# Mutations in a nanobody designed against a folate-pathway pyrophosphokinase

The nanobody covers a surface of loops, strands and helices on 2-amino-4-hydroxy-6-hydroxymethyldihydropteridine pyrophosphokinase from Gammaproteobacteria. This surface mixes exposed backbone, hydrophobic side chains and charged groups. All structures and binding effects described here are computed, and experiments would be needed to confirm them.

Target sequence: MTRVYVGIGSNLRPEQNLQLAIRELAARYHQLDVSPVYRNPAVGFDGDDFLNMVAAFDCEQTPEQLLESFEQIHDLASRVRGGDRLVSRTLDIDLLLYGDRIQDKPPLPREDVLDYLFVLKPLAELAPNLRHPLTGMTMAEHLAAKQCAEHRLDRVELGFALS

Starting nanobody (VHH, 124 residues): QVQLVESGGGSVQAGGSLRLSCAASGSISSFFAMAWFRQAPGKGREGVAVIGSSTEYADAVKGRFTISQDNAKNTLYLQMNSLKPEDTAMYYCAAGKKGPSLRFPKNIMVYAYWGQGTQVTVSS

Co-folded model of the target and the binder:
Amino acid sequence: MTRVYVGIGSNLRPEQNLQLAIRELAARYHQLDVSPVYRNPAVGFDGDDFLNMVAAFDCEQTPEQLLESFEQIHDLASRVRGGDRLVSRTLDIDLLLYGDRIQDKPPLPREDVLDYLFVLKPLAELAPNLRHPLTGMTMAEHLAAKQCAEHRLDRVELGFALS
Amino acid sequence: QVQLVESGGGSVQAGGSLRLSCAASGSISSFFAMAWFRQAPGKGREGVAVIGSSTEYADAVKGRFTISQDNAKNTLYLQMNSLKPEDTAMYYCAAGKKGPSLRFPKNIMVYAYWGQGTQVTVSS
């Protein structure tokens, strides 16, 4: 069993797609811990705002098996967009951390953990005492340092049907 | 580490044209996307045009603006035609780090590199 953290994002029917992602992940991995959902507006462009969250679960799958599982969920999100196959992805599930593993392919820990507030903030709220495998700092400590550099995120109340 | 430098801004009468350029210090093929954003006084920064796996435009500029890039010159362009007073803003070039996963190029927060901006002023 390995504790796994994933980033989930969408900008097309993002509430429905996040709910789809959480439902499908819960069906595969069962005990899902979820973060708050955060919104980043798509200012100037048409379409929905971006919604982002983090989820955590334990699994016995390898990183490669996890990525295959996530692609199946991505394919489901594409089919829901009107029944046509589309070239554009509307949901993205990224493997952020796989225990304390450090590797290049797939990249672990993922750069997004520290590079993007829309990943770090929900991750740190879900797992404030989790230590980053490369820096040794907790997610709460990383969040405190990054919020001084200032970008705005809006919290969104979004319910998930986990049954 | 990557520097982006905008140029080509200036003052123009309504109906006129300008071409903005953004010179990158490194290979622009190394980015998953590049974009133009703009900021009018007292307003937030907003998206104008994105080029990556596809090209996207803000509704306000569709049909008037064209984003393009020249990989050999490591330069991003924004051709702005039929300019209106409401196009008056500081225009910023931005670039997103290349990565293995899908990033949403319309999300301002995925852009790690920014230029200092070039002013565009459109008078009536």

Residues are numbered sequentially along each chain, not by an antibody scheme. In the starting model, the binder's framework and CDR2 lie against the target loop from V43 to D46, while CDR3 reaches target F50, F118 and the acidic E111 and D115. Each trial is compared with the working design, the best sequence up to that point.

## Trial 1: V to Y at position 110

When V to Y at position 110 is introduced into CDR3, predicted binding declines. The binder's V110 packs against target F118, whereas the tyrosine variant cannot be placed reliably on the target. A compact side chain may fit here more easily than a phenol ring. V110 is retained.

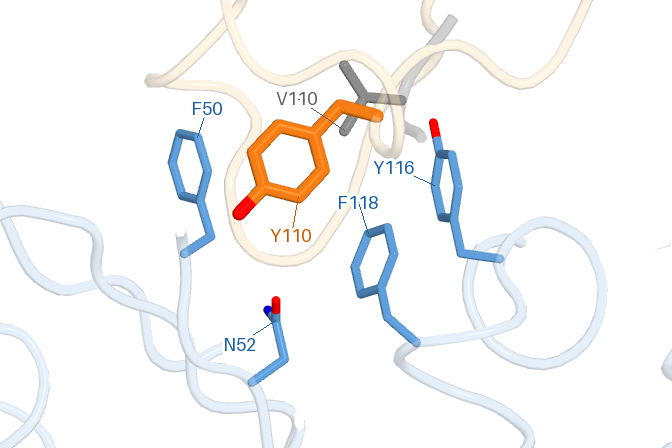
V to Y at position 110 near target F50, Y116 and F118, with the old side chain gray, the new one orange and target residues blue. Here and below, any dashes link polar atoms that lie close in one sampled model; the description keeps to bonds found in a majority of the models.

## Trial 2: N to P at position 107

N to P at position 107 is expected to weaken the complex. The binder's N107, in CDR3, rests against target F50, and with proline the model settles on no dependable arrangement. Proline removes a backbone NH and restricts the chain, which could distort this part of the loop. The mutation is dropped.

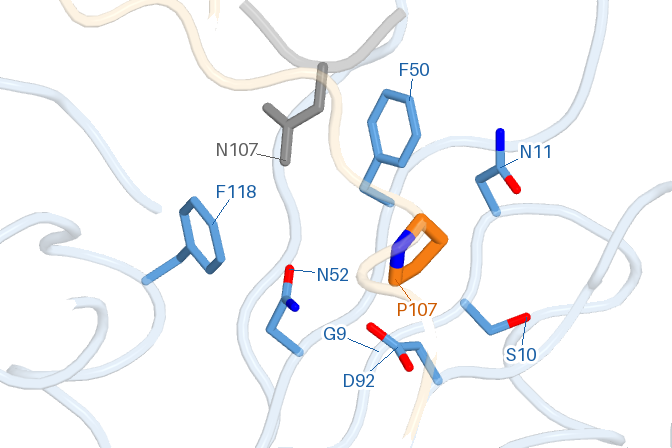
N to P at position 107, laid onto the earlier design's pose, near target F50, N52 and F118.

## Trial 3: D to Y at position 59

The variant with D to Y at position 59 is predicted to bind better than the working design. The binder's D59, in CDR2, sits close to target D46, pairing like charges. Y59 is neutral, and its backbone forms a hydrogen bond with that of target G44. Relief of the repulsion plausibly lets the chains settle together. Y59 is carried forward.

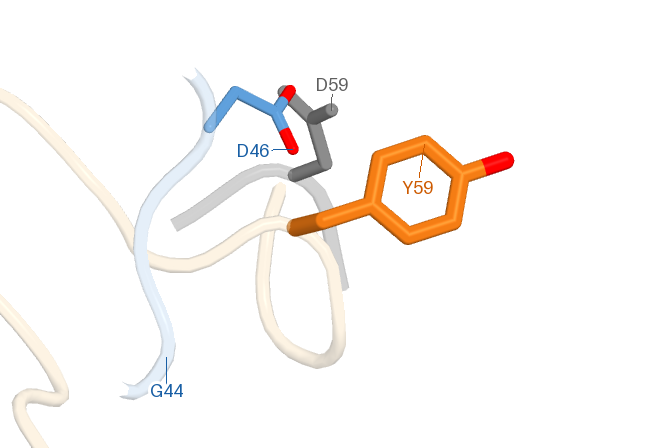
D to Y at position 59, with target G44 and D46.

## Trial 4: S to I at position 101

With S to I at position 101, modelled binding declines. The binder's S101, in CDR3, only grazes target D94 and R110. Isoleucine packs against target D94, L96, R110 and D112 and makes a backbone hydrogen bond to D112, so the added contacts alone do not explain the result. Possible costs are a hydrophobic group among charges and a new approach of binder R103 to the similarly charged target R89. S101 stays.

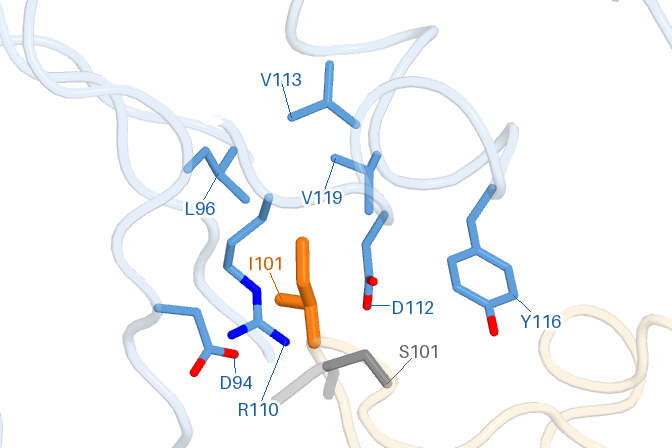
S to I at position 101, with target D94, L96, R110 and D112.

## Trial 5: K to S at position 97, F to K at position 104 and K to W at position 106

Together, K to S at position 97, F to K at position 104 and K to W at position 106 are expected to weaken the complex greatly. In the working design, binder K97 forms a salt bridge with target D115, and binder F104 lies against target G9, S10, N11 and F50. Binder K106 packs on target F45 and donates a hydrogen bond to the D46 backbone. The variant has no reliable placement, and the loss cannot be assigned to any one of these CDR3 mutations. None is kept.

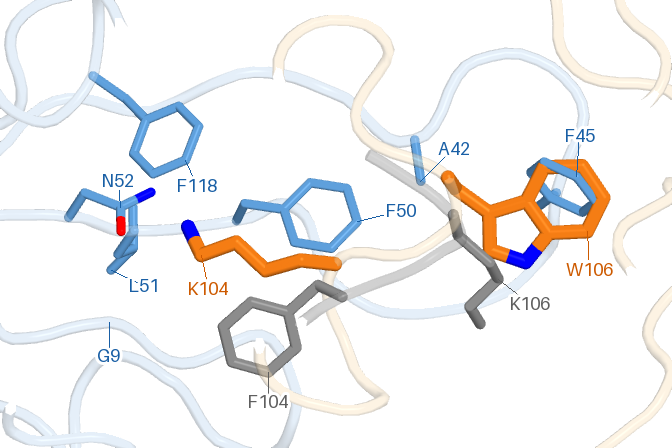
F to K at position 104 and K to W at position 106, laid onto the earlier design's pose, near target G9, F45 and F50.

## Trial 6: Y to H at position 57

The variant with Y to H at position 57 is computed to bind on par with the working design. Either ring at this CDR2 position merely brushes target F45, although neighbouring binder A58 gains contact with F45 in the variant. The position appears peripheral, and Y57 remains.

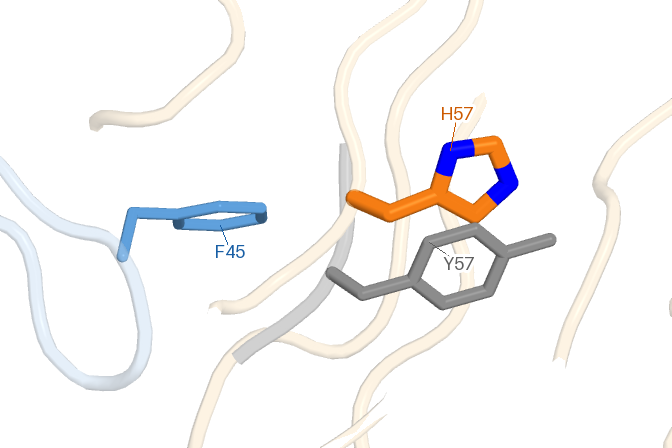
Y to H at position 57, with target F45.

## Trial 7: M to W at position 109

When M to W at position 109 is introduced, predicted binding falls sharply. The binder's M109, in CDR3, nestles among target N40, L117, F118, H151 and L153. With tryptophan, no trustworthy binding geometry emerges. A rigid indole is probably too bulky for a site that flexible methionine can fill. M109 is retained.

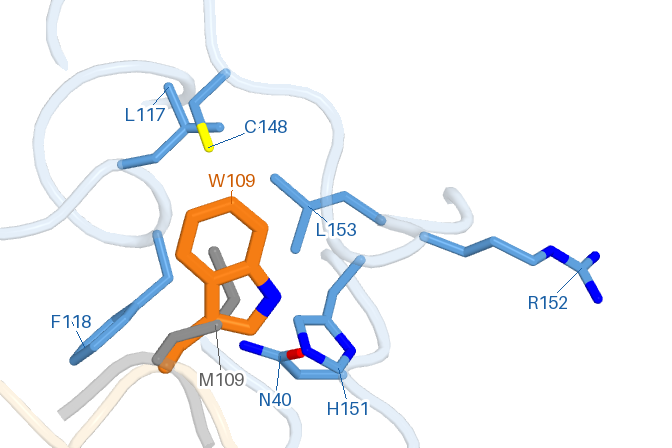
M to W at position 109, with target N40, L117, F118, H151 and L153.

## Trial 8: A to L at position 112

A to L at position 112 is expected to strengthen the complex. The binder's A112, in CDR3, makes no persistent contact, whereas leucine reaches target D115 and Y116. The longer side chain probably extends the interface by covering part of the tyrosine. L112 joins the working design.

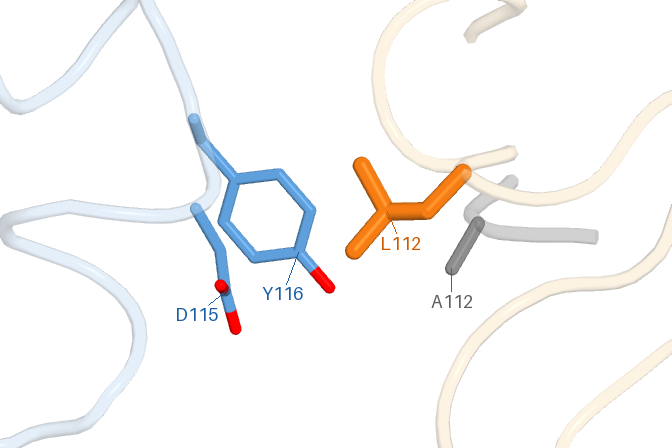
A to L at position 112, with target D115 and Y116.

## Trial 9: M to L at position 109

The variant with M to L at position 109 is predicted to bind less well than the working design. Leucine preserves the contacts with target N40, F118, H151 and L153 but no longer reaches L117. Taken with the tryptophan result, this suggests that the site needs methionine's length and slender shape as well as its hydrophobicity. M109 stays.

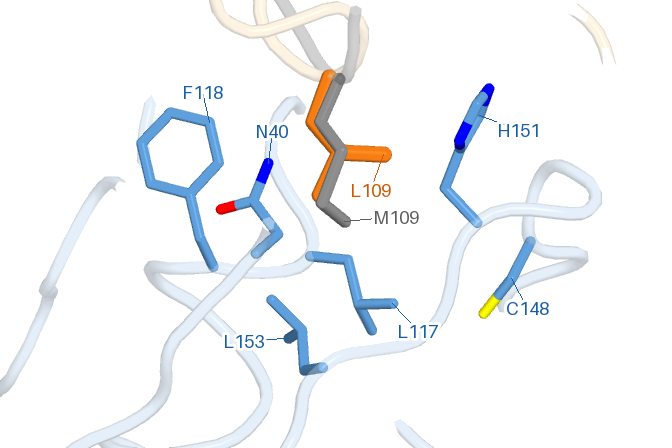
M to L at position 109, with target N40, L117, F118, H151 and L153.

## Trial 10: P to F at position 100, S to Y at position 101 and F to W at position 104

When P to F at position 100, S to Y at position 101 and F to W at position 104 are combined, computed binding declines. In CDR3, position 100 exchanges contact with target R110 for contact with Y116. Binder S101, now modelled with a hydrogen bond to target R110, gives way to a tyrosine that only skims target D92. Binder W104 retains target G9 and F50 but loses S10 and N11. The larger rings may crowd the loop, though their effects cannot be separated. All are discarded.

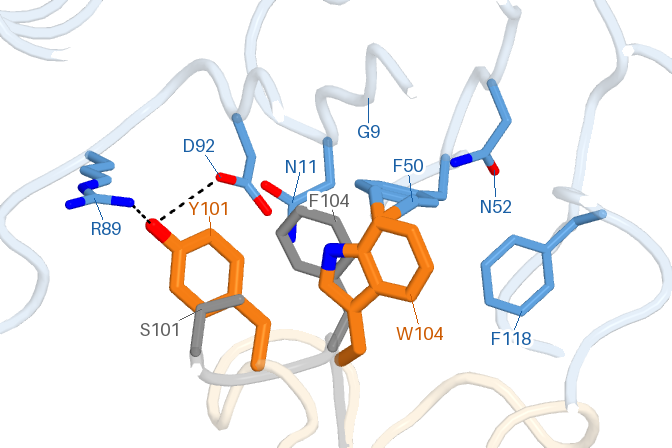
F to W at position 104 and S to Y at position 101, with target G9, F50, R89 and D92.

## Trial 11: A to G at position 58

A to G at position 58 is expected to strengthen the complex. The binder's A58, in CDR2, packs against target G44, while glycine touches G44 and F45 only lightly. The gains appear elsewhere: binder Y59 now packs on both residues, and binder P100 meets target P107. Removing the methyl group may give the tyrosine room or backbone freedom to approach the loop. G58 is carried forward.

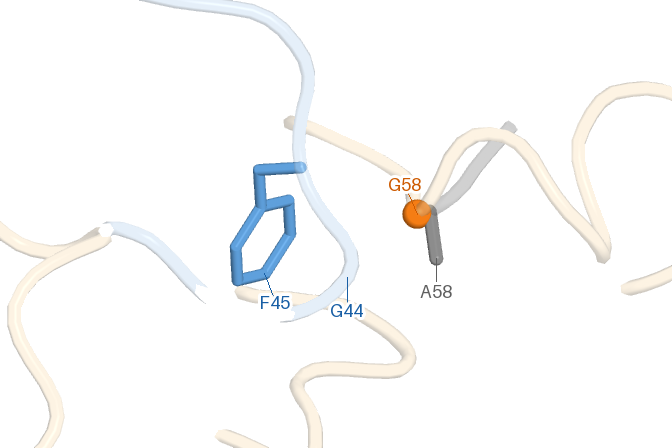
A to G at position 58, with target G44 and F45.

## Trial 12: K to N at position 97

The variant with K to N at position 97 is predicted to bind less well than the working design. The binder's K97 forms salt bridges with target E111 and D115, whereas the shorter, neutral asparagine has only marginal contact with E111 and Y116. Binder P100 also loses target P107 and R110, and binder S101 loses its hydrogen bond to R110. Binder R103 gains a salt bridge with target D94 and contact with F118, apparently without compensating. Positive charge seems to matter here, and K97 is retained.

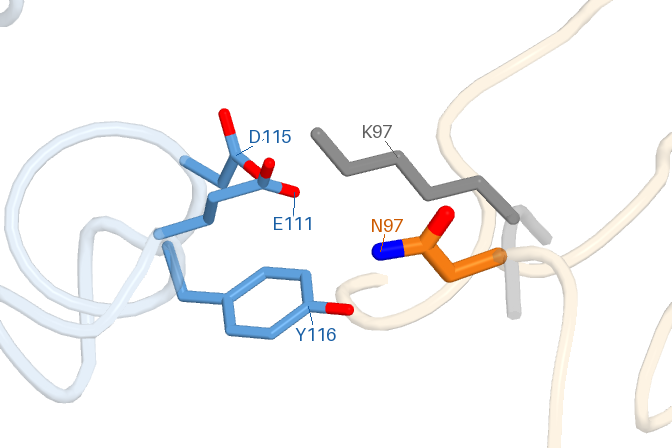
K to N at position 97, with target E111, D115 and Y116.

## Trial 13: G to R at position 99, S to G at position 101 and L to F at position 102

When G to R at position 99, S to G at position 101 and L to F at position 102 are introduced together, predicted binding improves. The binder's G99 has no stable contact, but R99 lies against target E111 and D115 and forms salt bridges with them and with D112. Binder G101 gives up the serine's hydrogen bonds to target R110 and D112. Binder F102 keeps the leucine's contact with target R89 but loses its packing and backbone hydrogen bond with D92.

The rest of CDR3 adjusts. P100 trades packing on target R110 for a backbone hydrogen bond to it, R103 trades a hydrogen bond to target Y116 for a salt bridge with D94, and F104 gains contact with target D92. Better charge complementarity is a plausible explanation, but no mutation is tested alone. All three are carried forward.

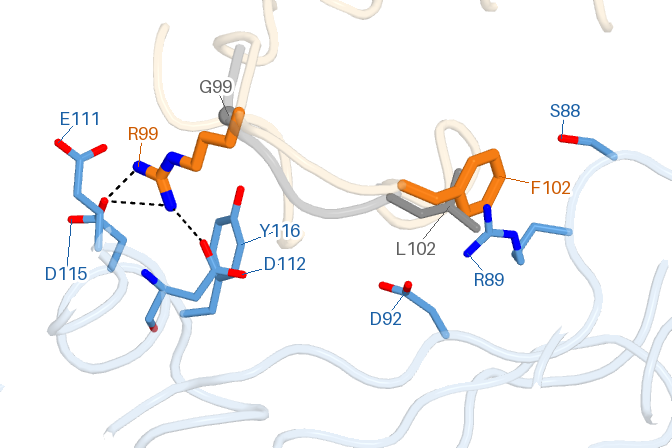
G to R at position 99 and L to F at position 102, with target R89, D92, E111, D112 and D115.

## Trial 14: F to V at position 104

F to V at position 104 is expected to leave binding about unchanged. The binder's F104 contacts target G9, S10, N11, F50 and D92, while valine retains only F50. The contacts do not explain why this loss costs so little. The result also cautions against blaming position 104 alone for trials 5 and 10. F104 remains.

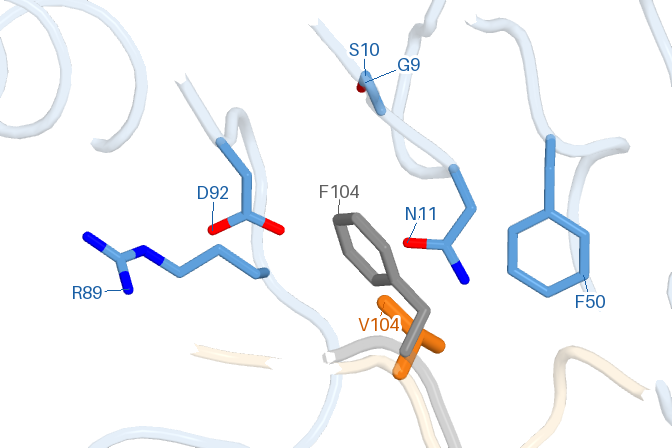
F to V at position 104, with target G9, S10, N11, F50 and D92.

## Trial 15: E to F at position 56

The variant with E to F at position 56 is computed to perform on par with the working design. The binder's E56, in CDR2, is only just in reach of target F45, and phenylalanine packs against it. This aromatic contact brings no clear predicted gain, so E56 stays.

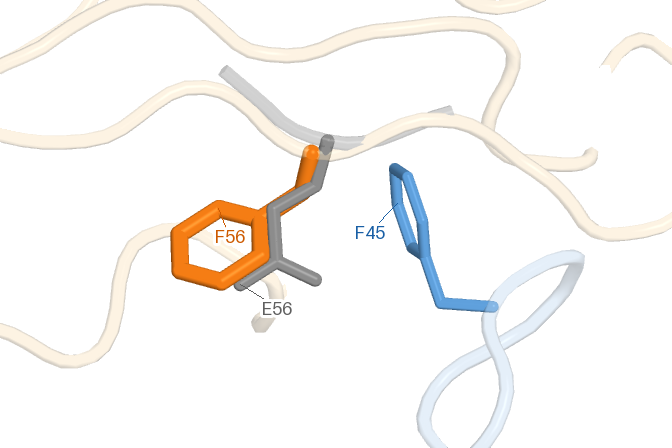
E to F at position 56, with target F45.

## Trial 16: L to P at position 112

With L to P at position 112, modelled binding drops steeply. The leucine's packing against target D115 and Y116 disappears, and binder R103 loses its salt bridge with target D94. Alanine also lacks steady contacts here, so the steep drop may additionally reflect proline's constraint on the CDR3 backbone. L112 is retained.

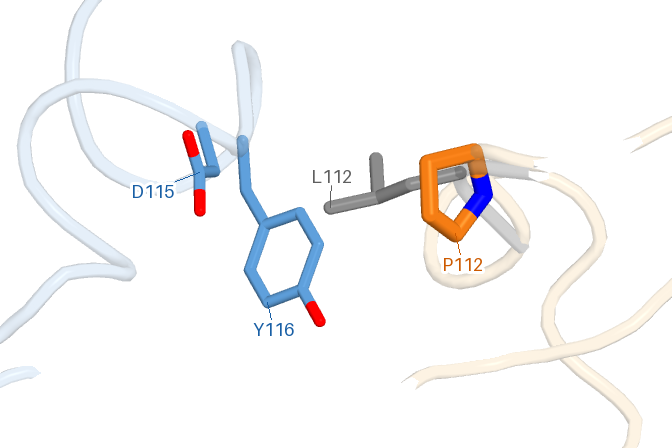
L to P at position 112, with target D115 and Y116.

## The final design

The best design is the one from trial 13, which differs from the start by G58, Y59, R99, G101, F102 and L112. It is predicted to bind far better than the starting nanobody, and its interface is modelled with confidence.

Final sequence: QVQLVESGGGSVQAGGSLRLSCAASGSISSFFAMAWFRQAPGKGREGVAVIGSSTEYGYAVKGRFTISQDNAKNTLYLQMNSLKPEDTAMYYCAAGKKRPGFRFPKNIMVYLYWGQGTQVTVSS

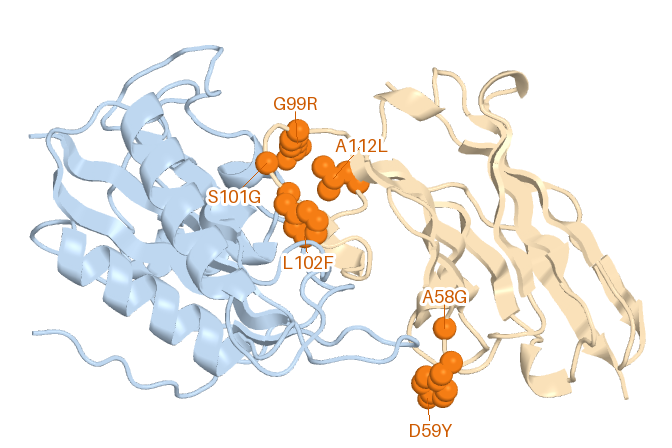
The final complex, with the target pale blue, the binder pale orange and side chains that differ from the start as orange spheres.

## What the predictions favor against this target

The predictions favor positive charge facing the target's acidic surface. In the final model, binder K97 pairs with target E111, R99 with E111, D112 and D115, and R103 with D92, D94 and D112. Of these, only K97 is tested by a single mutation.

For packing, they favor a long, flexible methionine at binder position 109, a compact valine at 110 against target F118, and leucine at 112 against target D115 and Y116. Beside the target's V43 to D46 loop, they favor glycine at binder position 58 and a neutral tyrosine at 59, while binder K62 keeps a salt bridge with target D46. Binder positions 56, 57 and 104 tolerate the single mutations tried.

The predictions disfavor proline at binder positions 107 and 112, large rings at 109 and 110, leucine at 109, isoleucine at 101, aspartate at 59 and loss of the charge at 97. Extra contacts alone do not ensure better predicted binding.